Side-chain edits in a minibinder against a C_GCAxxG_C_C family protein

The target was a C_GCAxxG_C_C family protein, possibly a single domain of it.

Target sequence: MTRGEKAKEYFLQGYNCSQSVAMAFSDLIGMDEAQIARAVCGFGGGIGRMREVCGTISGATFVLSMLYGYNDPKDFANKKSIYCDVQSVANKFKEANGSIICRELLGLDKAAKTPPTPEKRTQQYYKKRPCADLCSDCAGFLEEYIAQKQNIAQQA

Starting binder sequence: GKKDRKKYKKQRKRMKKYFKEFNGLSDEELEFIDEISDEEFEEYEKKQQKNFRRMFKRRGYKGFPEQDVSFEEFDEYMEKILNQ

A model of the two together, with the target as the first chain:
């Protein structure tokens, strides 16, 4: 099962986009799925349903931070490196989907209201919303990137 | 005056229909389409033609226009896809 398929399955179980993508990599980052789900749950709906950054990108950013991130505020080289990691995945996602912004991906506009009330997870929701496919895309691009980064590191 | 947004009444209704059918948006999520100005709607509609084009290409639909078209042409293509 690919990471993309795994992320899509989590989404279809009712997890939000950030949870679905991040949980698909739980084995690599060494965290329990429940811990991941709690840590990233607020990024759903484009950060608390505000329809900003897509939850899939936030989830991928969490995974990249756990794999390659830094904790020393003076670590300038790794600060740049983690931003490069995120941009690489986000740019592929943007090329495929046209945006990394939730409202744009859904076809909303800045004028759309953003109440915190989540949508009901009906059969129509899952069948018609692009989010399950976006989870698959993002997790797939993240998987490809992680593999490429390992190959580059081995060649150096 | 949001109630003065009259010029594109049919087009706004059709666009809401398509977002319900293809993106699963709720009536509440779609209220803004009736509230934005006519000029804002014109820009929004052209932007969404591009977004639907990308979505249909991904979903394997054939024959959707590769360039911007009139709303009437867009509406015809959207109905054709919806009936498949």
């Amino acid at each position: 099962m690919t990471r993309g398929e795994k992320a899509k399955e989590y989404f279809l179980q009712g997890y939000n986009c950030s949870q679905s993508v991040a949980m698909a990599f739980s084995d690599l980052i060494g965290m329990d799925e429940a811990q991941i789900a709690r840590a990233v749950c607020g990024f759903g709906g484009g950060i608390g349903r505000m329809r900003e950054v897509c939850g899939t990108i936030s989830g991928a950013t969490f995974v990249l931070s756990m794999l390659y991130g830094y904790n020393d505020p003076k670590d300038f080289a790794n600060k740049k490196s983690i931003y490069c990691d995120v941009q690489s995945v986000a740019n592929k996602f943007k090329e495929a989907n046209g945006s990394i912004i939730c409202r744009e991906l859904l076809g909303l506009d800045k004028a759309a209201k953003t109440p915190p009330t989540p949508e009901k997870r009906t059969q129509q929701y899952y069948k018609k919303r692009p989010c399950a496919d976006l989870c698959s895309d993002c997790a797939g691009f993240l998987e490809e990137y992680i593999a490429q980064k390992q190959n580059i590191a081995q060649q150096a | 005056g949001k109630k003065d947004r009259k010029k594109y009444k049919k087009q706004r209704k059709r666009m809401k229909k398509y977002f319900k059918e293809f993106n699963g948006l709720s009536d509440e999520e779609l209220e803004f389409i009736d509230e934005i100005s006519d000029e804002e709607f014109e820009e929004y509609e052209k932007k969404q033609q591009k977004n639907f084009r990308r979505m249909f290409k991904r979903r394997g639909y054939k024959g959707f226009p590769e360039q911007d078209v009139s709303f009437e042409e867009f509406d015809e293509y959207m109905e054709k896809i919806l009936n498949q």

All structures and binding outcomes described here were computed, and none was measured.

The first variant carried G24D/N51R/Q67E and was predicted to bind better than the starting design. In a binder loop, Asp24 kept the backbone hydrogen bond from Gly24 to target Arg129 and added packing against target Gln124, Tyr125 and Lys128. In binder helix 3, Asn51 had only grazed target Glu104, whereas the longer Arg51 lay against target Leu106 and Gly107 and hydrogen-bonded to the Leu105 backbone. Binder position 67 made no stable contact either way. The added contacts may have outweighed losses nearby, including the salt bridge from binder Glu21 to target Lys128, but no edit could be credited individually. This variant became the running best.

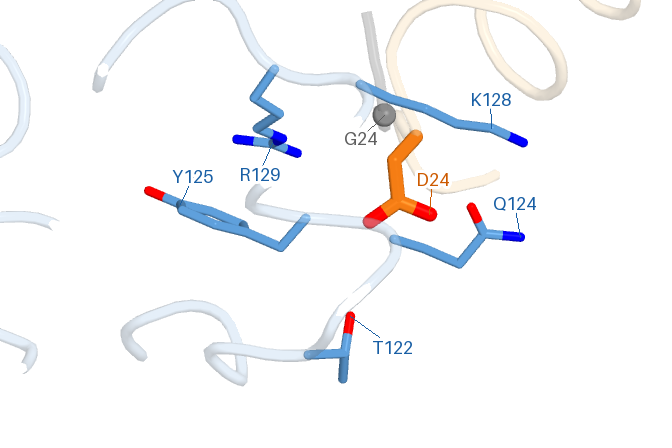
G24D beside target Gln124, Tyr125, Lys128 and Arg129, with the old side chain in gray, the new one in orange and target residues in blue. Throughout, dashed lines are the polar contacts of just the one model drawn; the discussion ignores those that don't recur across predictions.

E29H/F32Y/R54K in the binder was expected to lower affinity sharply, and the variant was set aside. Binder Glu29, in helix 2, had formed salt bridges with target Arg49, Arg51 and Arg129, which a mostly neutral histidine would replace poorly. Binder Phe32 had packed against target Leu108, Asp109, Ala111 and Ala112, and binder Arg54 against target Asn97. The variant could not be docked reliably, leaving each edit's share unclear.

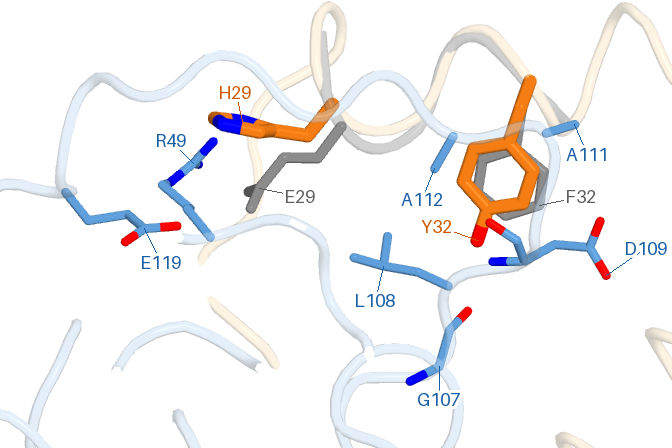
E29H and F32Y near target Arg49, Leu108, Asp109 and Glu119, with the variant overlaid on the earlier design's pose.

Given E31D, the variant was expected to fall short of the running best in binding. Glu31, in binder helix 2, had formed a salt bridge with target Lys113, while Asp31 made no lasting contact. The charge was unchanged, so the shorter side chain probably failed to reach the lysine. Glu31 was retained.

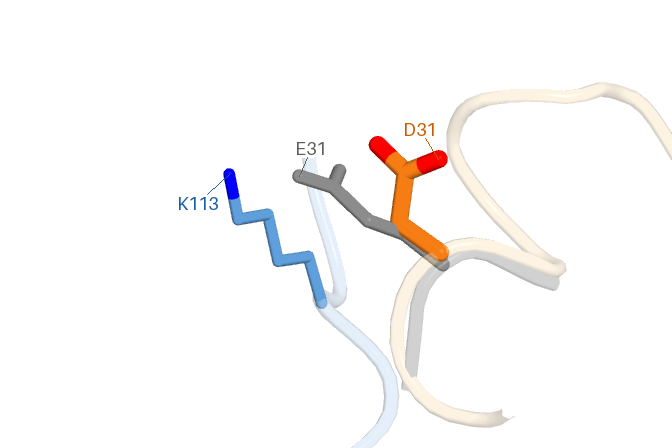
E31D beside target Lys113.

Per the model, F32Y alone probably reduced affinity greatly. The contacts of binder Phe32 with target Leu108, Asp109, Ala111 and Ala112 gave way to an uncertain placement of the whole binder. Tyrosine adds only a hydroxyl, which suggested that this largely nonpolar patch had little room for it or no partner to satisfy it. The edit was dropped.

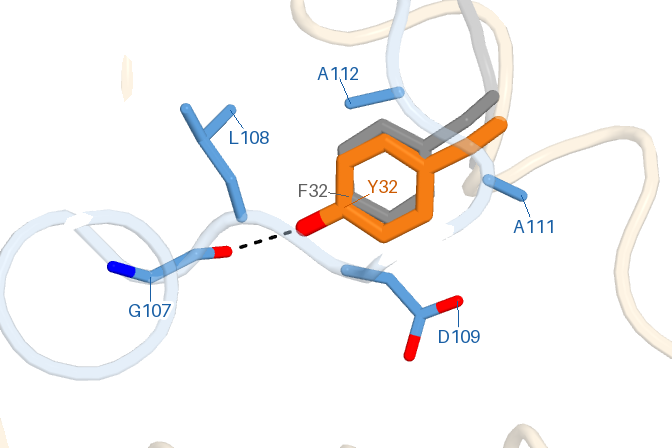
F32Y beside target Leu108, Asp109, Ala111 and Ala112.

Versus the running best, R54K was predicted to bind far worse. Arg54, in binder helix 3, had rested against target Asn97, and with lysine no dependable complex emerged. Positive charge was evidently insufficient, perhaps because the site suited arginine's flat guanidinium group, which can both stack and donate several hydrogen bonds. Arg54 stayed.

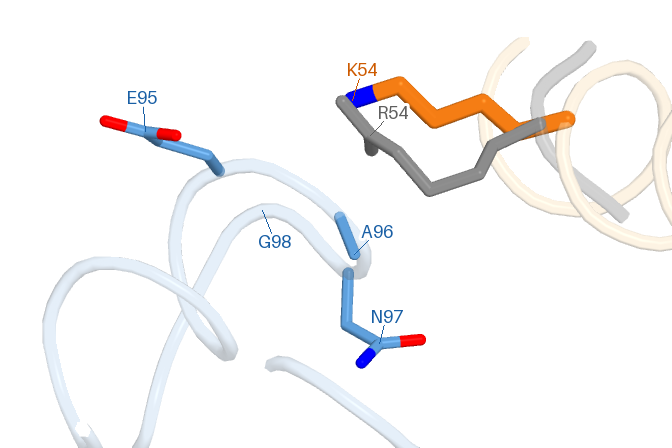
R54K beside target Glu95, Ala96, Asn97 and Gly98.

D24Q/L25D/R54T in the binder was expected to weaken binding severely and was not kept. Binder Asp24 had lain against target Gln124, Tyr125 and Lys128, and its loop neighbor Leu25 had brushed target Leu106, Leu108 and Arg129. The edits moved a negative charge next to those leucines and removed the arginine facing target Asn97. Any of these changes could have explained why the binder found no clear position.

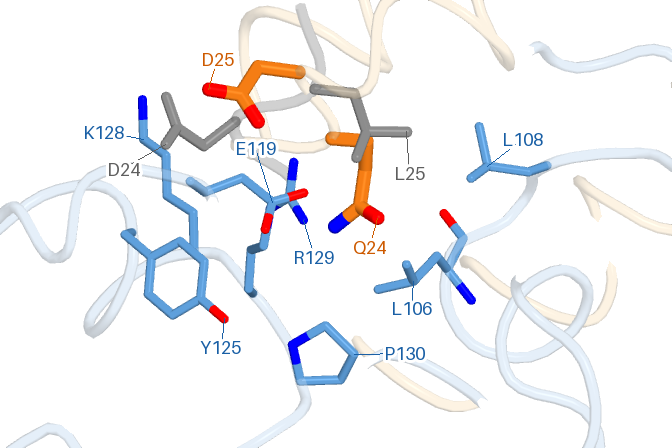
D24Q and L25D near target Leu106, Leu108, Tyr125, Lys128 and Arg129, with the variant overlaid on the earlier design's pose.

With N23W, the variant was expected to bind less well than the running best. Asn23, in binder helix 1, had been in slight contact with target Lys128 and Arg129. Trp23 packed against target Leu106 and Pro130 instead, and binder Arg51 gained a hydrogen bond to the target Glu104 backbone. These added contacts did not explain the decline, although a bulky ring may have fitted awkwardly beside the binder loop. Asn23 was retained.

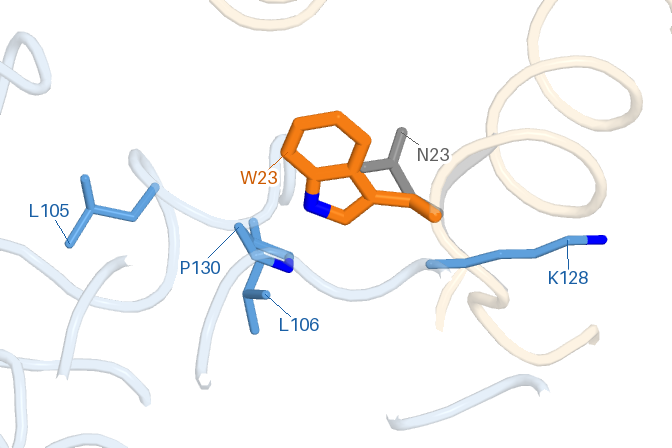
N23W beside target Leu105, Leu106, Lys128 and Pro130.

According to the model, F32V probably caused a large loss of affinity. The small, branched valine presumably could not cover the target surface from Leu108 to Ala112 as the phenyl ring had, and no reliable binding mode was obtained. Together with F32Y, this suggested that binder position 32 needed both the size and the nonpolar character of phenylalanine, which was kept.

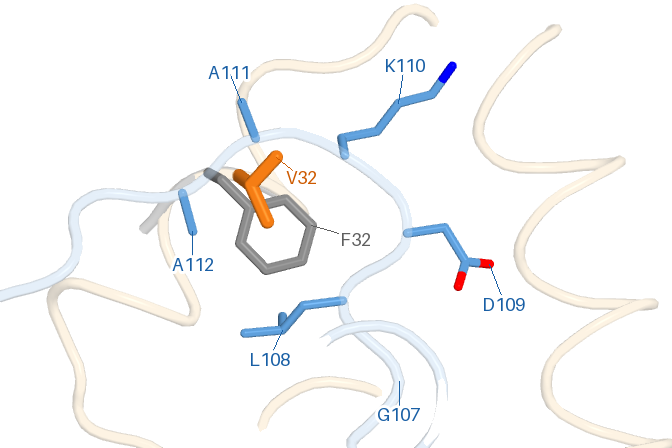
F32V beside the target stretch from Gly107 to Ala112.

Compared with the running best, Y44W was predicted to bind much more weakly and was discarded. Tyr44, in binder helix 3, had hydrogen-bonded to the target Gly107 backbone and packed against target Asp109. The tryptophan variant had no well-defined pose. Its larger ring lacks the hydroxyl and probably could not present a donor in the same place.

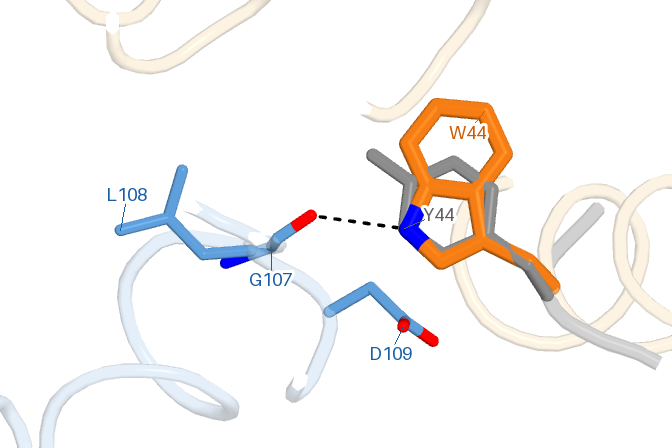
Y44W beside target Gly107, Leu108 and Asp109.

R54E in the binder was expected to lower affinity steeply. It replaced the arginine on target Asn97 with an acid near target Glu95, and the complex could not be modelled with confidence. Repulsion may have contributed, but lysine had also fared badly, so loss of the guanidinium group was the simpler shared explanation. The running best was unchanged.

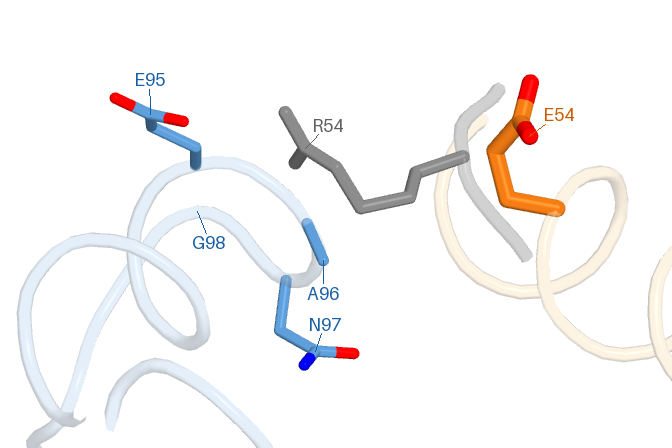
R54E beside target Glu95, Ala96, Asn97 and Gly98.

Given F19E/E21R/R51F, the variant was expected to fall far behind the running best in binding. In binder helix 1, Phe19 had packed against target Gly107 and Glu21 had made a backbone hydrogen bond with target Lys128. The edits put a charge in a nonpolar position, set an arginine near that lysine and removed the side-chain donors of binder Arg51. No trustworthy pose remained to distinguish these effects, and none of the edits was kept.

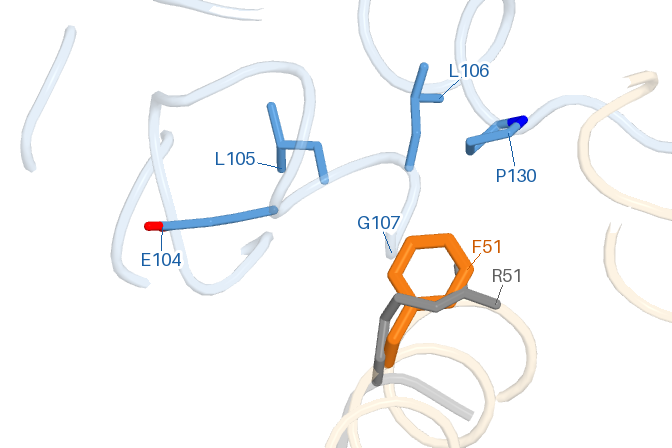
R51F beside target Glu104, Leu105, Leu106, Gly107 and Pro130.

Per the model, R51E probably lowered affinity by a wide margin. Binder Arg51 had extended along target Leu106 and Gly107 and hydrogen-bonded to the Leu105 backbone, whereas the glutamate variant had no settled placement. A shorter, acidic side chain would plausibly be ill suited to backbone carbonyls and the nearby target Glu104. Arg51 was retained.

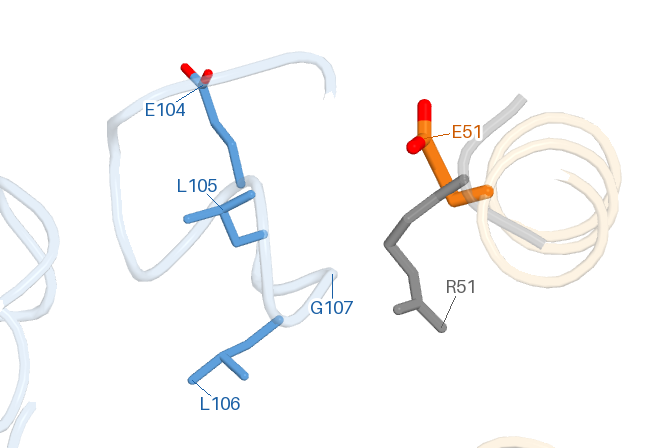
R51E beside target Glu104, Leu105, Leu106 and Gly107.

Versus the running best, F19V was predicted to bind better. Binder Phe19 had pressed against target Gly107, while Val19 only skimmed Leu106 and Gly107. Binder Glu21 regained its salt bridge with target Lys128, although binder Glu29 lost its bridge to target Arg129 and binder Arg51 its bond to the target Leu105 backbone. These exchanges did not clearly explain the gain, but removing the ring may have eased crowding. This variant became the running best.

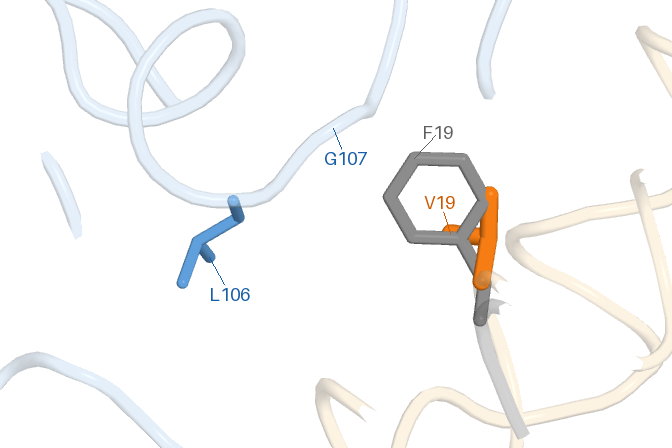
F19V beside target Leu106 and Gly107.

Q48E in the binder was expected to reduce affinity and was not adopted. Gln48 and Glu48, in helix 3, both packed against target Gly107, and binder Asn23 gained a hydrogen bond to the target Leu106 backbone. The contacts therefore gave no direct explanation. With the shape nearly unchanged, the cost may have come from holding a negative charge against the target's backbone.

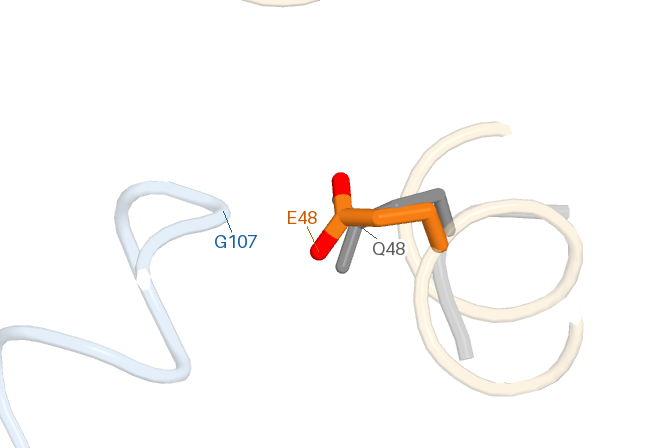
Q48E beside target Gly107.

With E29D/R58M/R59L, the variant was expected to bind far less well than the running best. Binder Glu29 had paired with target Arg49 and Arg51. In helix 3, binder Arg58 had hydrogen-bonded to target Asn97 and formed salt bridges with target Asp133 and Asp137, while binder Arg59 had bonded to the target Lys128 backbone. Shortening the acid and making both arginines nonpolar plausibly undermined these polar anchors together. The variant lacked a credible pose and was set aside.

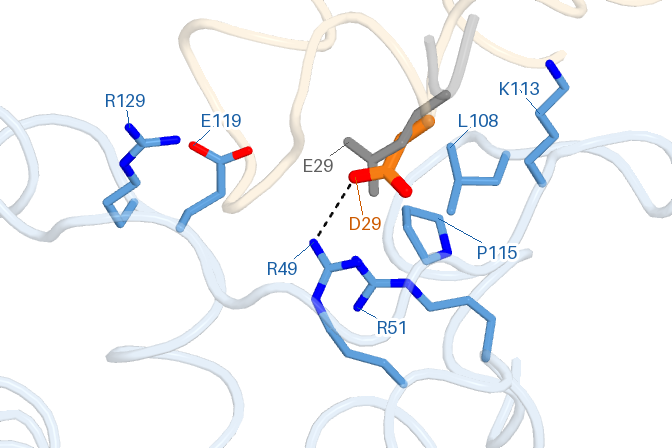
E29D near target Arg49, Arg51, Glu119 and Arg129.

By the model's estimate, G1S/D24G/E29D probably lowered affinity. Binder position 1 made no stable contact before or after. Binder Gly24 kept the backbone bond to target Arg129 but lost the packing on target Gln124, Tyr125 and Lys128. Binder Asp29 lost the salt bridges to target Arg49 and Arg51 while staying near the like-charged target Glu119. Either loss could have mattered, and the edits were dropped. A pose survived here with Asp29, hinting that the arginine replacements had contributed to the previous variant's larger decline.

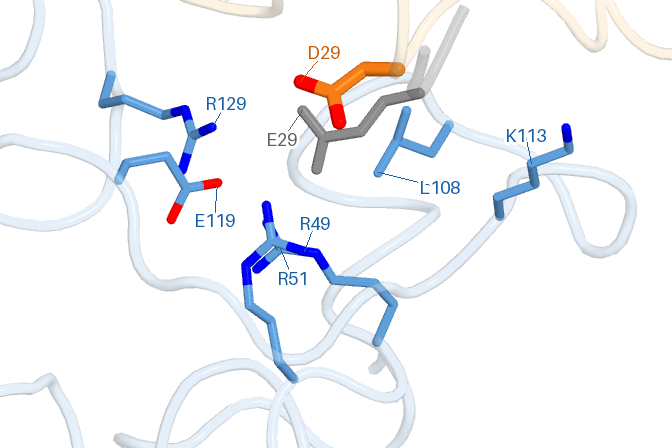
E29D near target Arg49, Arg51, Lys113, Glu119 and Arg129.

Relative to the running best, V19L was predicted to bind better. Like Val19, binder Leu19 made only light contact, now with target Gly107 alone. Binder Glu29 recovered its salt bridge with target Arg129, and binder Asn23 exchanged a hydrogen bond to Arg129 for one to the target Lys128 backbone. Salt bridges from binder Glu21 to target Lys128 and from binder Arg58 to target Asp133 were lost. The benefit may have been indirect, since leucine suits a helix better than valine and is less bulky than phenylalanine. This variant became the running best.

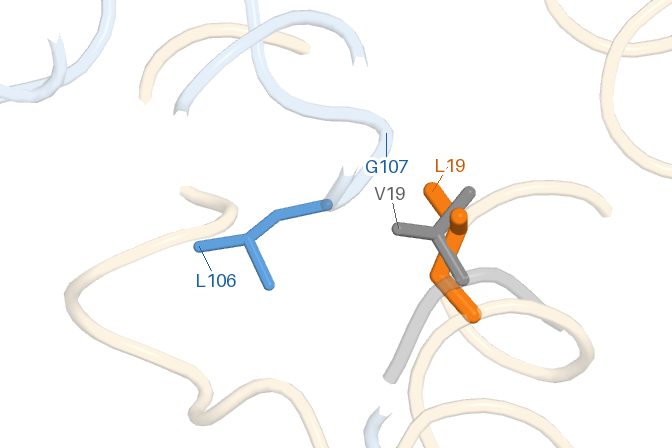
V19L beside target Leu106 and Gly107.

F71D in the binder was expected to lower affinity greatly and was not kept. Neither Phe71 nor Asp71, in helix 4, made a persistent contact with the target, so the interface did not account for the result. The phenylalanine may have supported the binder's own hydrophobic core, where a charge would be disruptive.

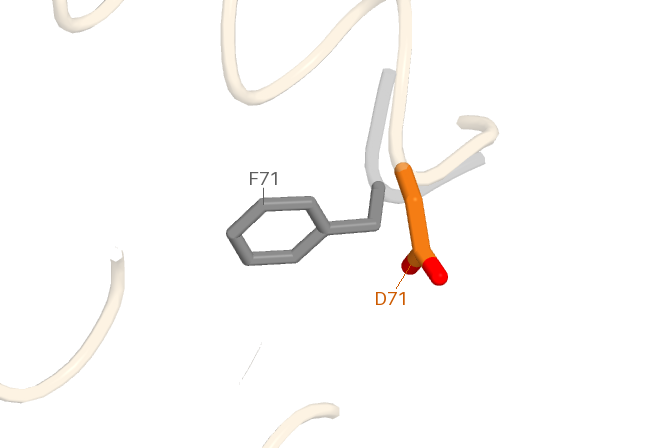
F71D, with no target residue near enough to be drawn.

Given Q48A, the variant was expected to fall far short of the running best in binding. Binder Ala48 no longer reached target Gly107. Packing of binder Tyr44 on target Asp109 and of binder Arg51 on target Leu106 also disappeared, and binder Asn23 switched its hydrogen bond from target Lys128 back to Arg129. Together with Q48E, this suggested that a long, neutral side chain helped seat helix 3 on the target loop. Gln48 was retained.

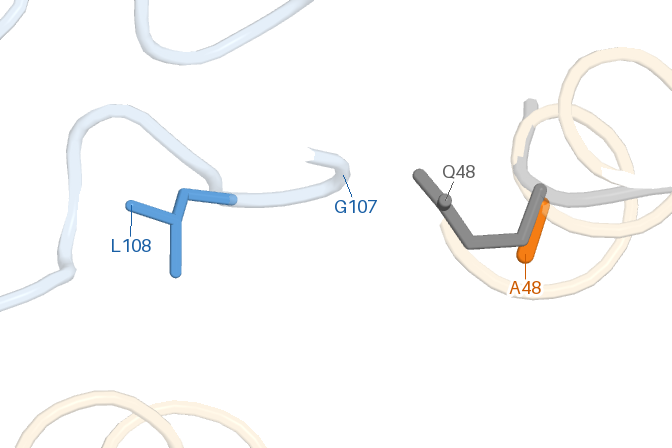
Q48A beside target Gly107 and Leu108.

The best design overall was the variant obtained with V19L, which differed from the start by F19L/G24D/N51R/Q67E. It was predicted to bind far better than the starting design, and its interface was modelled with confidence.

Final binder sequence: GKKDRKKYKKQRKRMKKYLKEFNDLSDEELEFIDEISDEEFEEYEKKQQKRFRRMFKRRGYKGFPEEDVSFEEFDEYMEKILNQ

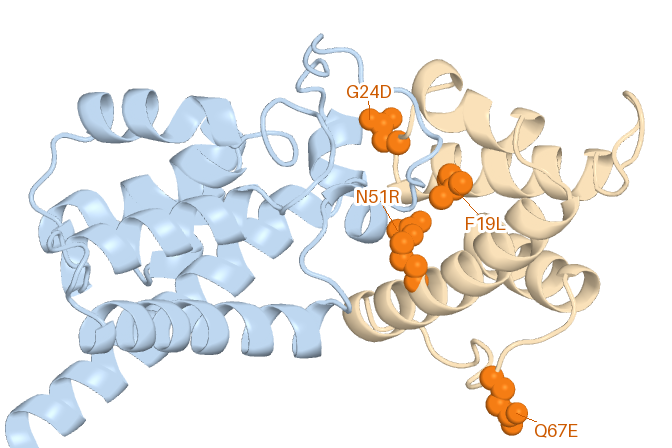
The whole final complex, with the target in pale blue, the binder in pale orange and side chains differing from the start as orange spheres.

Overall, the predictions favored a close fit to the target stretch from Leu106 to Ala112. The binder supplied the nonpolar ring of Phe32, the hydrogen-bonding hydroxyl of Tyr44, the neutral amide of Gln48 and the long, basic side chain of Arg51. At binder position 19, beside target Gly107, leucine was preferred to valine and valine to phenylalanine.

Around this patch, the predictions favored polar side chains with sufficient reach. Binder Glu29 paired with target Arg49, Arg51 and Arg129, and binder Glu31 with target Lys113. Binder Arg54 packed on target Asn97 and, in the final complex, bonded to the backbones of target Glu95 and Ala96. Binder Arg58 engaged target Asn97 and Asp137, binder Arg59 the target Lys128 backbone, and binder Asp24 target Gln124, Tyr125, Lys128 and Arg129. Support for binder positions 24, 29, 58 and 59 was less direct, because they were changed only in combinations.

The predictions argued against shortening the binder's interface glutamates, placing acids at its positions 48, 51 or 54, truncating Gln48, introducing tryptophan at 23 or 44, or putting a charge in place of Phe71. Even the conservative edits F32Y and R54K carried large predicted penalties, suggesting that this target selected for side-chain shape and hydrogen-bond geometry as well as charge.